Scientist: The target is a chemotaxis signal transduction protein from Halobacteroidaceae: MANTEQMIIFDIGNEKFGIRITRVHEIIRMKEITELPDTSEYFAGIINLRGDIISVIDLRRRFGVKSREDTDETRIIVVGFKGQDVGLIVDAVSEVLHIDPADIDDPPQSMVSIKNNYLIGIAKSEDDMINILDLDNLLESKEDIKIEK

The starting minibinder is: NSKRVEERFVALEDFSEKELEELIEKLKGKKGTAQLLIAKDGKLEAYEMSIEELVKNLKEYYEASLKDINIYIKVKPEQ

The predicted pose of the binder on its target:
Amino acid sequence: MANTEQMIIFDIGNEKFGIRITRVHEIIRMKEITELPDTSEYFAGIINLRGDIISVIDLRRRFGVKSREDTDETRIIVVGFKGQDVGLIVDAVSEVLHIDPADIDDPPQSMVSIKNNYLIGIAKSEDDMINILDLDNLLESKEDIKIEK
Amino acid sequence: NSKRVEERFVALEDFSEKELEELIEKLKGKKGTAQLLIAKDGKLEAYEMSIEELVKNLKEYYEASLKDINIYIKVKPEQ
């Protein structure tokens, strides 16, 4: 059996992140986001995607990067979670890599304060250090996110 | 758009026909690899190919992107 997994690599600030491509339903450009009152600072709002209301989380805020201006490279990565779609705002989608799970190391202690509960680990590819995201753990923490019917 | 395709994924639907022809001419004869992302039926699939193979089929991919097939490309030319 093959041991490598395809990871979609995306940028937030100067850092690279990866998630399994099998978790991604599509990648779309920024759409007009309807903000909701009294939500977490990481919740960007909701969008209408082909008639479906989708919650959108701003990963740029989630991982400690000050709010970045949107560019023509800003993307929403649409992932599935518990039978629903959730959007993740990122600065760019940069490549696909094949990563052997055995090459994913524990994150350094210095990264624990902000990212620890949301990383599976760290992989190195060429000269890049890639934060492998624990998507399920990240999305469980969205208790403050409201989803309209 | 055409210059950013060497740095990150760019949606094919964002190209005009003129920009696509310019990209084809820019990539003709170049060695290197390319990646293609296709989103269809709620699944994202990635394909790897040579730049030569991408260029050969690029117009077909572009036409598909105009018909609700979400397609992104990235190239990595050899220097």

All structures and binding changes here are computed predictions, not measurements.

What do the binder edits N1P and K74R do? Asn1 grazes target Asp72, while Lys74 hydrogen-bonds to the target's Ser94 backbone and salt-bridges Glu95.

Colleague: They are expected to enhance affinity, making this variant the current lead. Pro1 still grazes Asp72, and Arg74 keeps the backbone bond but loses the salt bridge, so the contacts don't explain the gain.

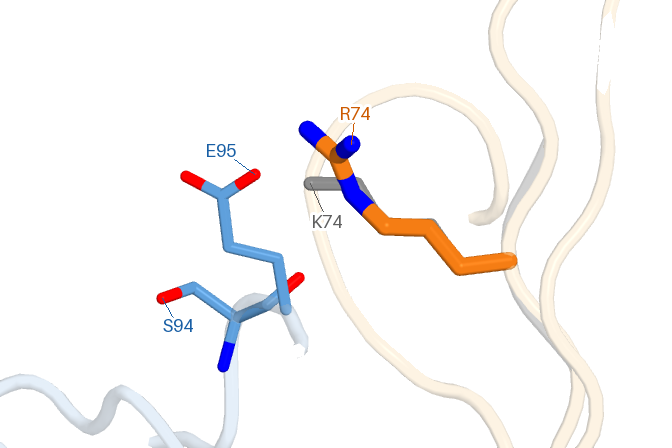
K74R beside target Ser94 and Glu95, with the old side chain gray, the new one orange and target residues blue. Dashes in these pictures mark polar contacts in a single prediction; the text counts only contacts that most of the models share.

Scientist: What about A11S, E13R and L44K? Ala11 brushes target Arg75, Glu13 salt-bridges target Arg29, and Leu44 rests against target Ile8, Ile21, Val24 and Ile27.

Colleague: Expected affinity is greatly reduced, and no reliable pose emerges. Arg13 may repel Arg29, and Lys44 may bring a charge into a hydrophobic patch.

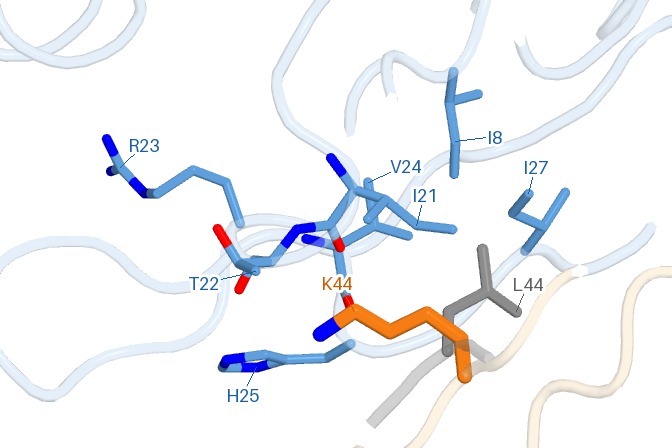
L44K near target Ile8, Ile21, Val24 and Ile27.

Scientist: And L37A, L44Y and A46Q? These strand residues contact the target's Ile8, the Ile21 patch and Val96, respectively.

Colleague: This variant is expected to reduce affinity sharply. Its placement is uncertain, but shrinking one nonpolar side chain while enlarging two others plausibly spoils the fit.

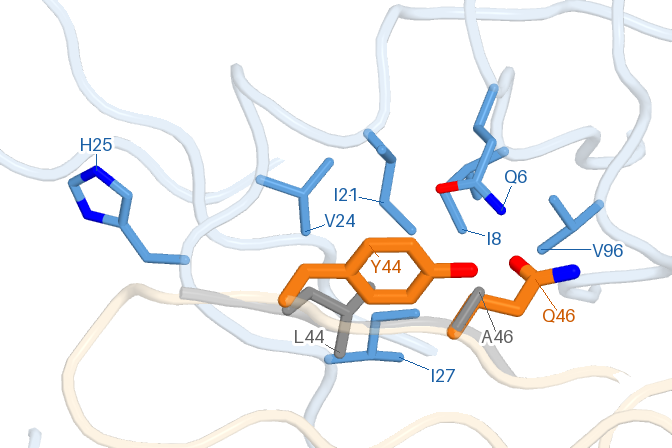
L44Y and A46Q overlaid on the earlier pose, near target Ile21, Val24 and Val96.

Scientist: How about E13D, L37R and G42A? Glu13 pairs with target Arg29, Leu37 meets target Ile8, and Gly42 skims target Val24 and His25.

Colleague: A large reduction in affinity is expected, with no dependable pose. Arginine probably suits the nonpolar Ile8 poorly, and the shorter aspartate may struggle to reach Arg29.

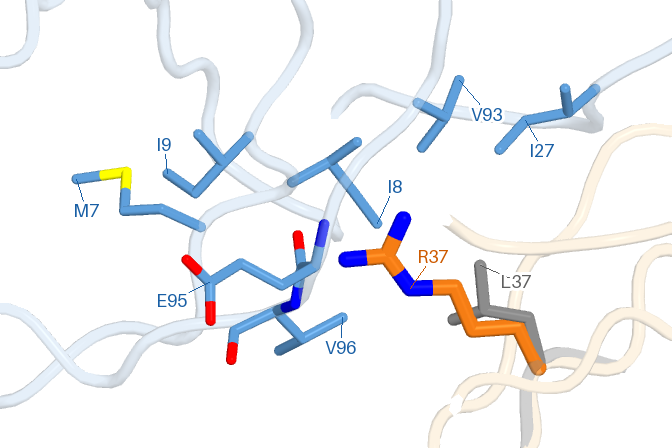
L37R overlaid on the earlier pose, near target Ile8, Ile27 and Val96.

Scientist: Take E7D, E13S, Q35K and K43N. Glu13 pairs with target Arg29, Gln35 hydrogen-bonds to the target's Val96 backbone, and Glu7 and Lys43 make only glancing contact.

Colleague: Together they are expected to reduce affinity. Lys35 keeps the backbone bond and adds a salt bridge to target Glu95, but Ser13 hardly reaches Arg29. Losing that charge pair may outweigh the new one.

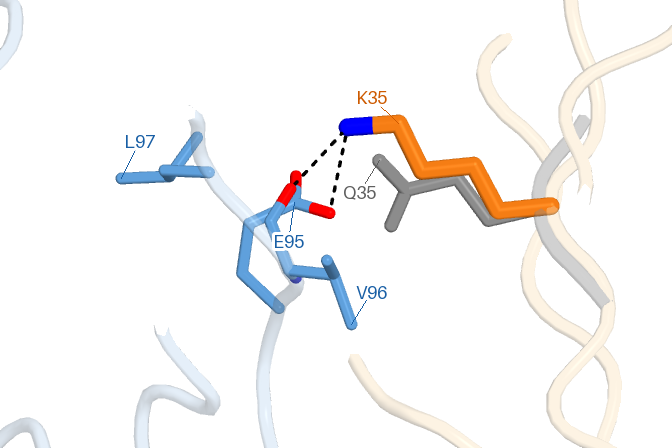
Q35K beside target Glu95, Val96 and Leu97.

Scientist: What of R8Y and F9W, in the binder's opening loop? Arg8 salt-bridges target Glu73. Phe9 lies along the target strand from Val93 to Val96, bonding backbone to backbone with Val93.

Colleague: The pair is expected to reduce affinity greatly, leaving the pose unresolved. Tyrosine lacks the charge for a salt bridge, and tryptophan may be too bulky.

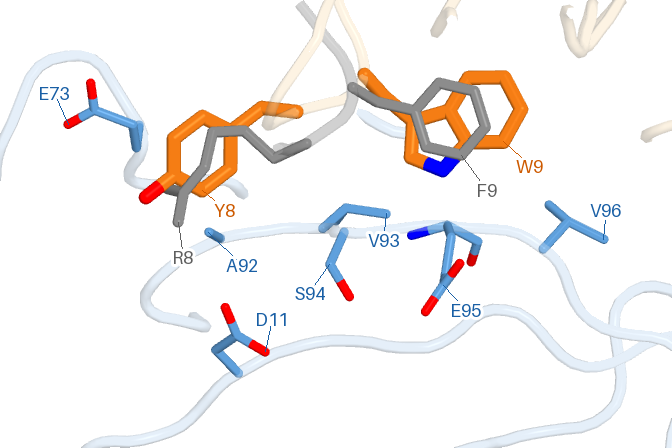
R8Y and F9W near target Glu73 and Val93 through Val96.

Scientist: And Q35L, Y72F and E78D? Gln35 and Tyr72 hydrogen-bond to the target backbone at Val96 and Ile27, respectively. Glu78 has no lasting contact.

Colleague: Expected affinity falls steeply. Phe72 still sits against target Ile27 and Arg75, but neither it nor Leu35 can form a side-chain hydrogen bond. Losing both bonds without a polar replacement at either position may be the cost.

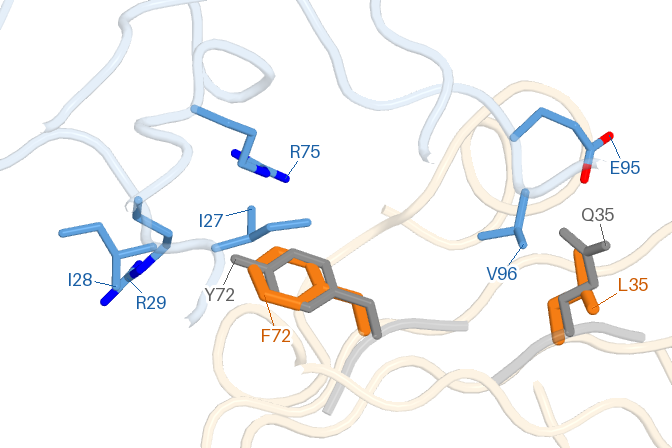
Y72F and Q35L with target Ile27, Arg75, Glu95 and Val96.

Scientist: What about K43E, Y47K and Y72H? Lys43 skims target Val24 and His25, Tyr47 has no stable contact, and Tyr72 has that bond to Ile27.

Colleague: These are expected to enhance affinity, and the variant becomes the current lead. His72 keeps the ring packing and trades the Ile27 bond for one to target Arg75, while binder Lys76 gains a salt bridge to target Glu95. Both may help, though no edit is isolated.

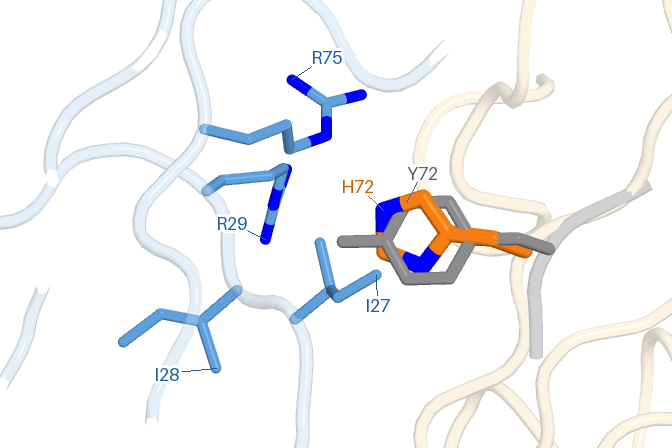
Y72H beside target Ile27, Arg29 and Arg75.

Scientist: How do E7N, R8I, E43K and A46S fare? Arg8 pairs with target Glu73, and the others touch the target only lightly.

Colleague: They are expected to reduce affinity. Ile8 nestles against target Glu73, Ala92 and Ser94, but packing apparently doesn't make up for the lost salt bridge.

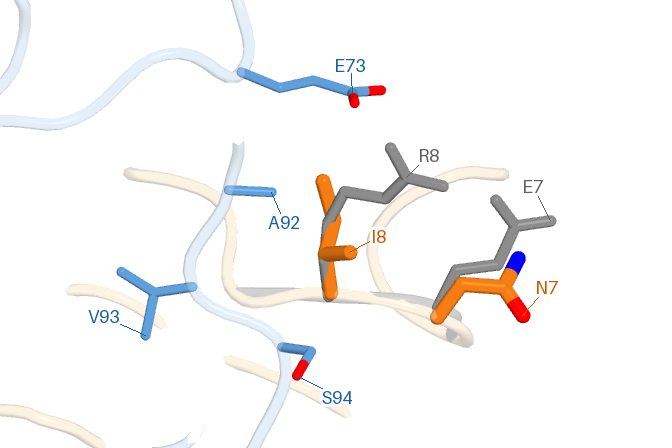
R8I and E7N near target Glu73, Ala92 and Ser94.

Scientist: And S2K, E17L, I24A and L66K? Ser2 is in a loop, the rest are in helices, and none contacts the target consistently.

Colleague: Enhanced affinity is expected, so all four join the current lead. The new residues make no lasting contact either, which leaves the gain unexplained at the interface.

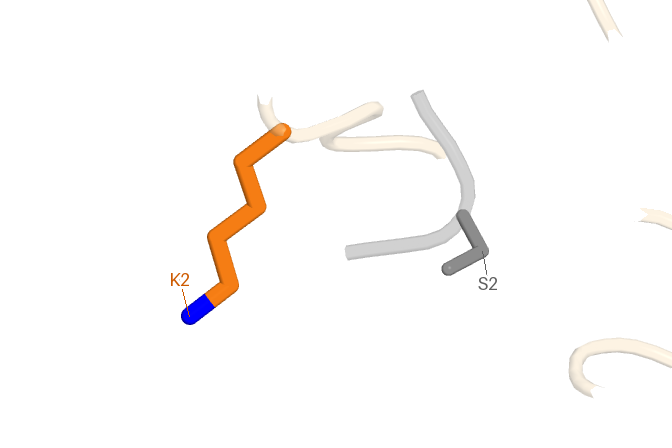
S2K, with the old binder overlaid on the new pose and no target residue close enough to draw.

Scientist: What about K47F and K76V? Lys47 has no regular partner, while Lys76 salt-bridges target Glu95.

Colleague: The expectation is reduced affinity. Neither new residue engages the target, so the missing Glu95 pairing is the likeliest cause.

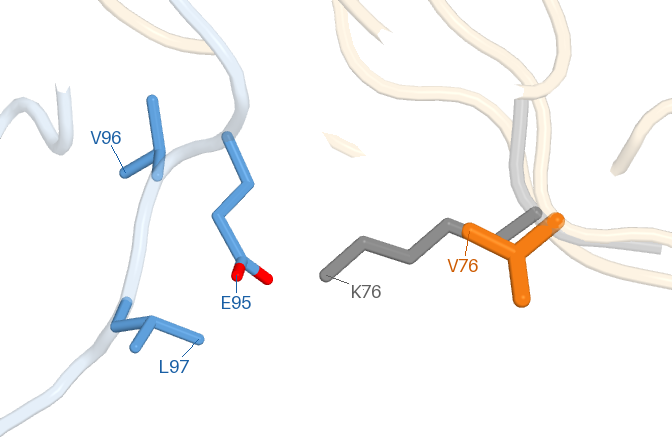
K76V near target Glu95, Val96 and Leu97.

Scientist: Consider R8E, A11M and E48M. Arg8 pairs with target Glu73, Ala11 now rests on target Arg29, and Glu48 grazes target His98.

Colleague: This combination is expected to reduce affinity. Met11 and Met48 add packing on target Arg75 and Val96, but Glu8 puts a negative charge beside Glu73, which also loses its salt bridge to binder Arg4. The poorer charge match probably outweighs the packing.

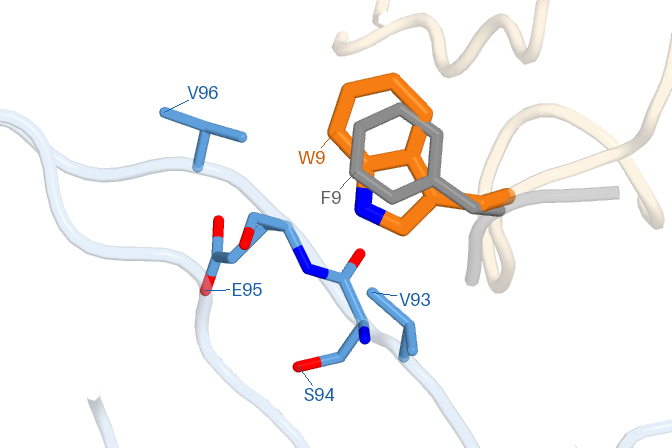
R8E near target Asp11, Glu73 and Ala92.

Scientist: And R8Q with E13A? The old residues salt-bridge target Glu73 and Arg29, respectively.

Colleague: Affinity is expected to drop a long way. Neither replacement holds a contact, binder Arg4 loses its Glu73 bridge, and binder Leu44 loses its backbone bond to target His25. The two charge pairs may help position the whole binder.

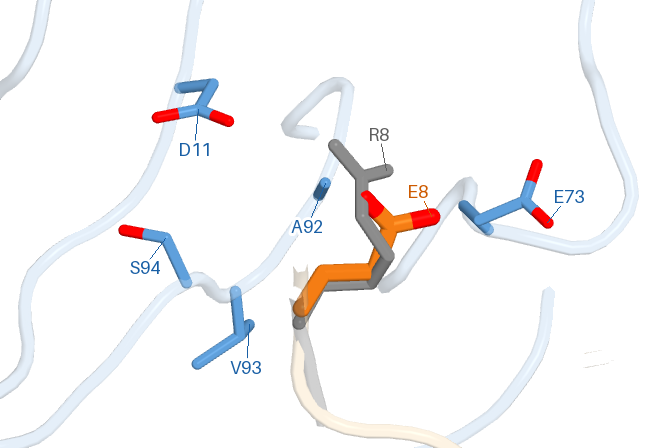
R8Q, with the old binder overlaid on the new pose and no target residue close enough to draw.

Scientist: What do E7I, Q35E and N70Y do? Glu7 brushes target Ser94, while Gln35 and Asn70 hydrogen-bond to the target backbone at Val96 and Ile27.

Colleague: They are expected to reduce affinity severely. Tyr70 leans on target Glu26 and bonds to target Arg50, but both backbone bonds disappear. The amides likely fit better, since glutamate cannot donate a hydrogen bond and tyrosine is much longer than asparagine.

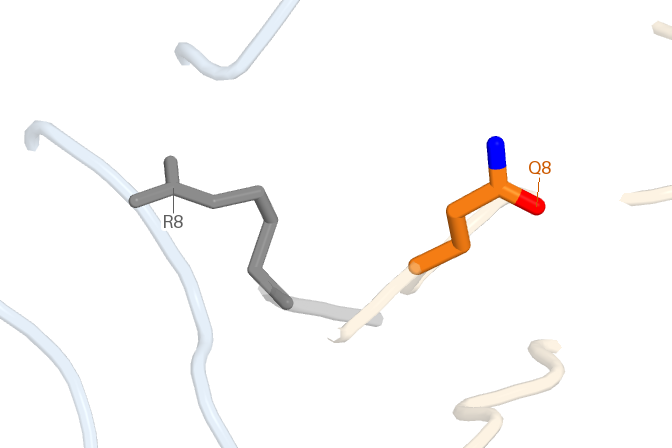
N70Y near target Glu26, Ile27 and Arg50.

Scientist: How about F9S and E13K? Phe9 covers target Val93 through Val96, and Glu13 pairs with target Arg29. Before that, though, what happens with P1I, F9W and E13K, where Pro1 just reaches target Asp72?

Colleague: The three-edit variant is expected to reduce affinity greatly, and it has no trustworthy pose. Tryptophan may again crowd the strand, while Lys13 may repel Arg29.

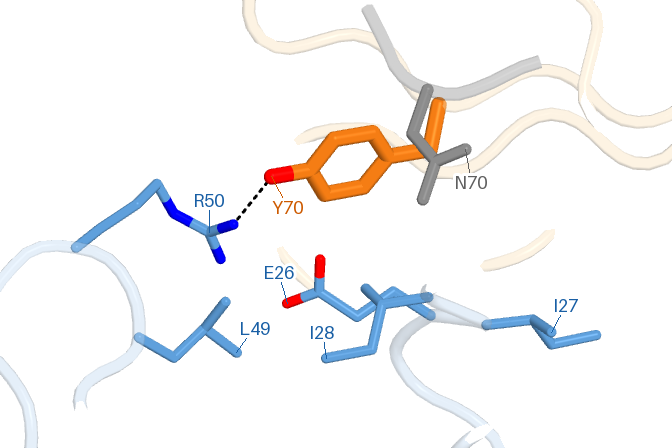
F9W beside target Val93 through Val96.

Scientist: And F9S with E13K, starting from those same contacts?

Colleague: Expected affinity is much reduced. Ser9 hydrogen-bonds to the target backbone at Val93 and Ser94 but packs only against Val93, and Lys13 finds no partner. The added bonds seem unable to replace the ring and the salt bridge together.

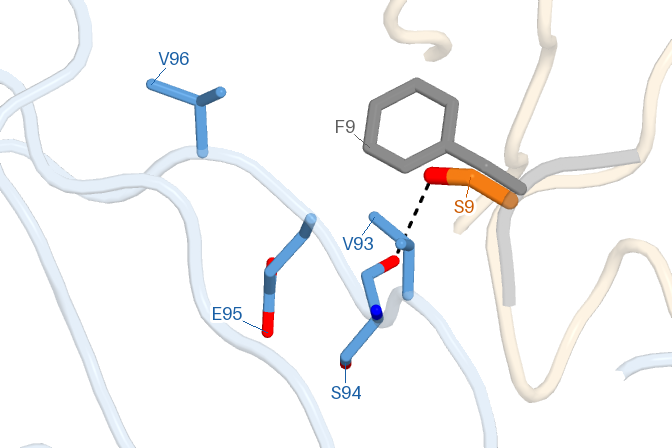
F9S beside target Val93 through Val96.

Scientist: Which design is best overall?

Colleague: The current lead, with N1P, S2K, E17L, I24A, K43E, Y47K, L66K, Y72H and K74R. Its interface is confidently predicted, and its expected affinity is greatly enhanced over the start: PKKRVEERFVALEDFSLKELEELAEKLKGKKGTAQLLIAKDGELEAKEMSIEELVKNLKEYYEASKKDINIHIRVKPEQ

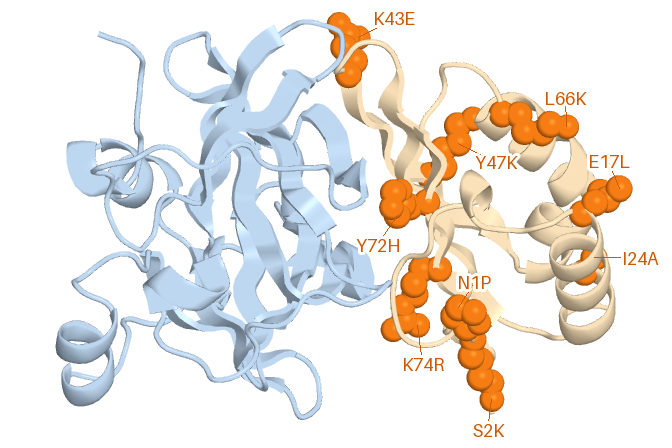
The final complex, with the target pale blue, the binder pale orange and side chains that differ from the start as orange spheres.

Scientist: What does this target want from a binder?

Colleague: The predictions favor complementary charges: binder Arg4 and Arg8 at target Glu73, binder Glu13 and Asp14 at target Arg29, and binder Lys76 at target Glu95. They also favor well-sized hydrophobic groups, with Phe9 along target Val93 through Val96 and Leu44 against target Ile21 and Val24. The binder's polar Gln35, Asn70 and Arg74 bond to the target backbone, while His72 offers both a ring and a bond to target Arg75.

Because edits come in groups, individual preferences are inferences. Still, the predictions argue against removing or reversing those charges, using tryptophan or serine at binder position 9, putting charge or extra bulk at 37 or 44, and giving up the backbone bonds from 35 and 70.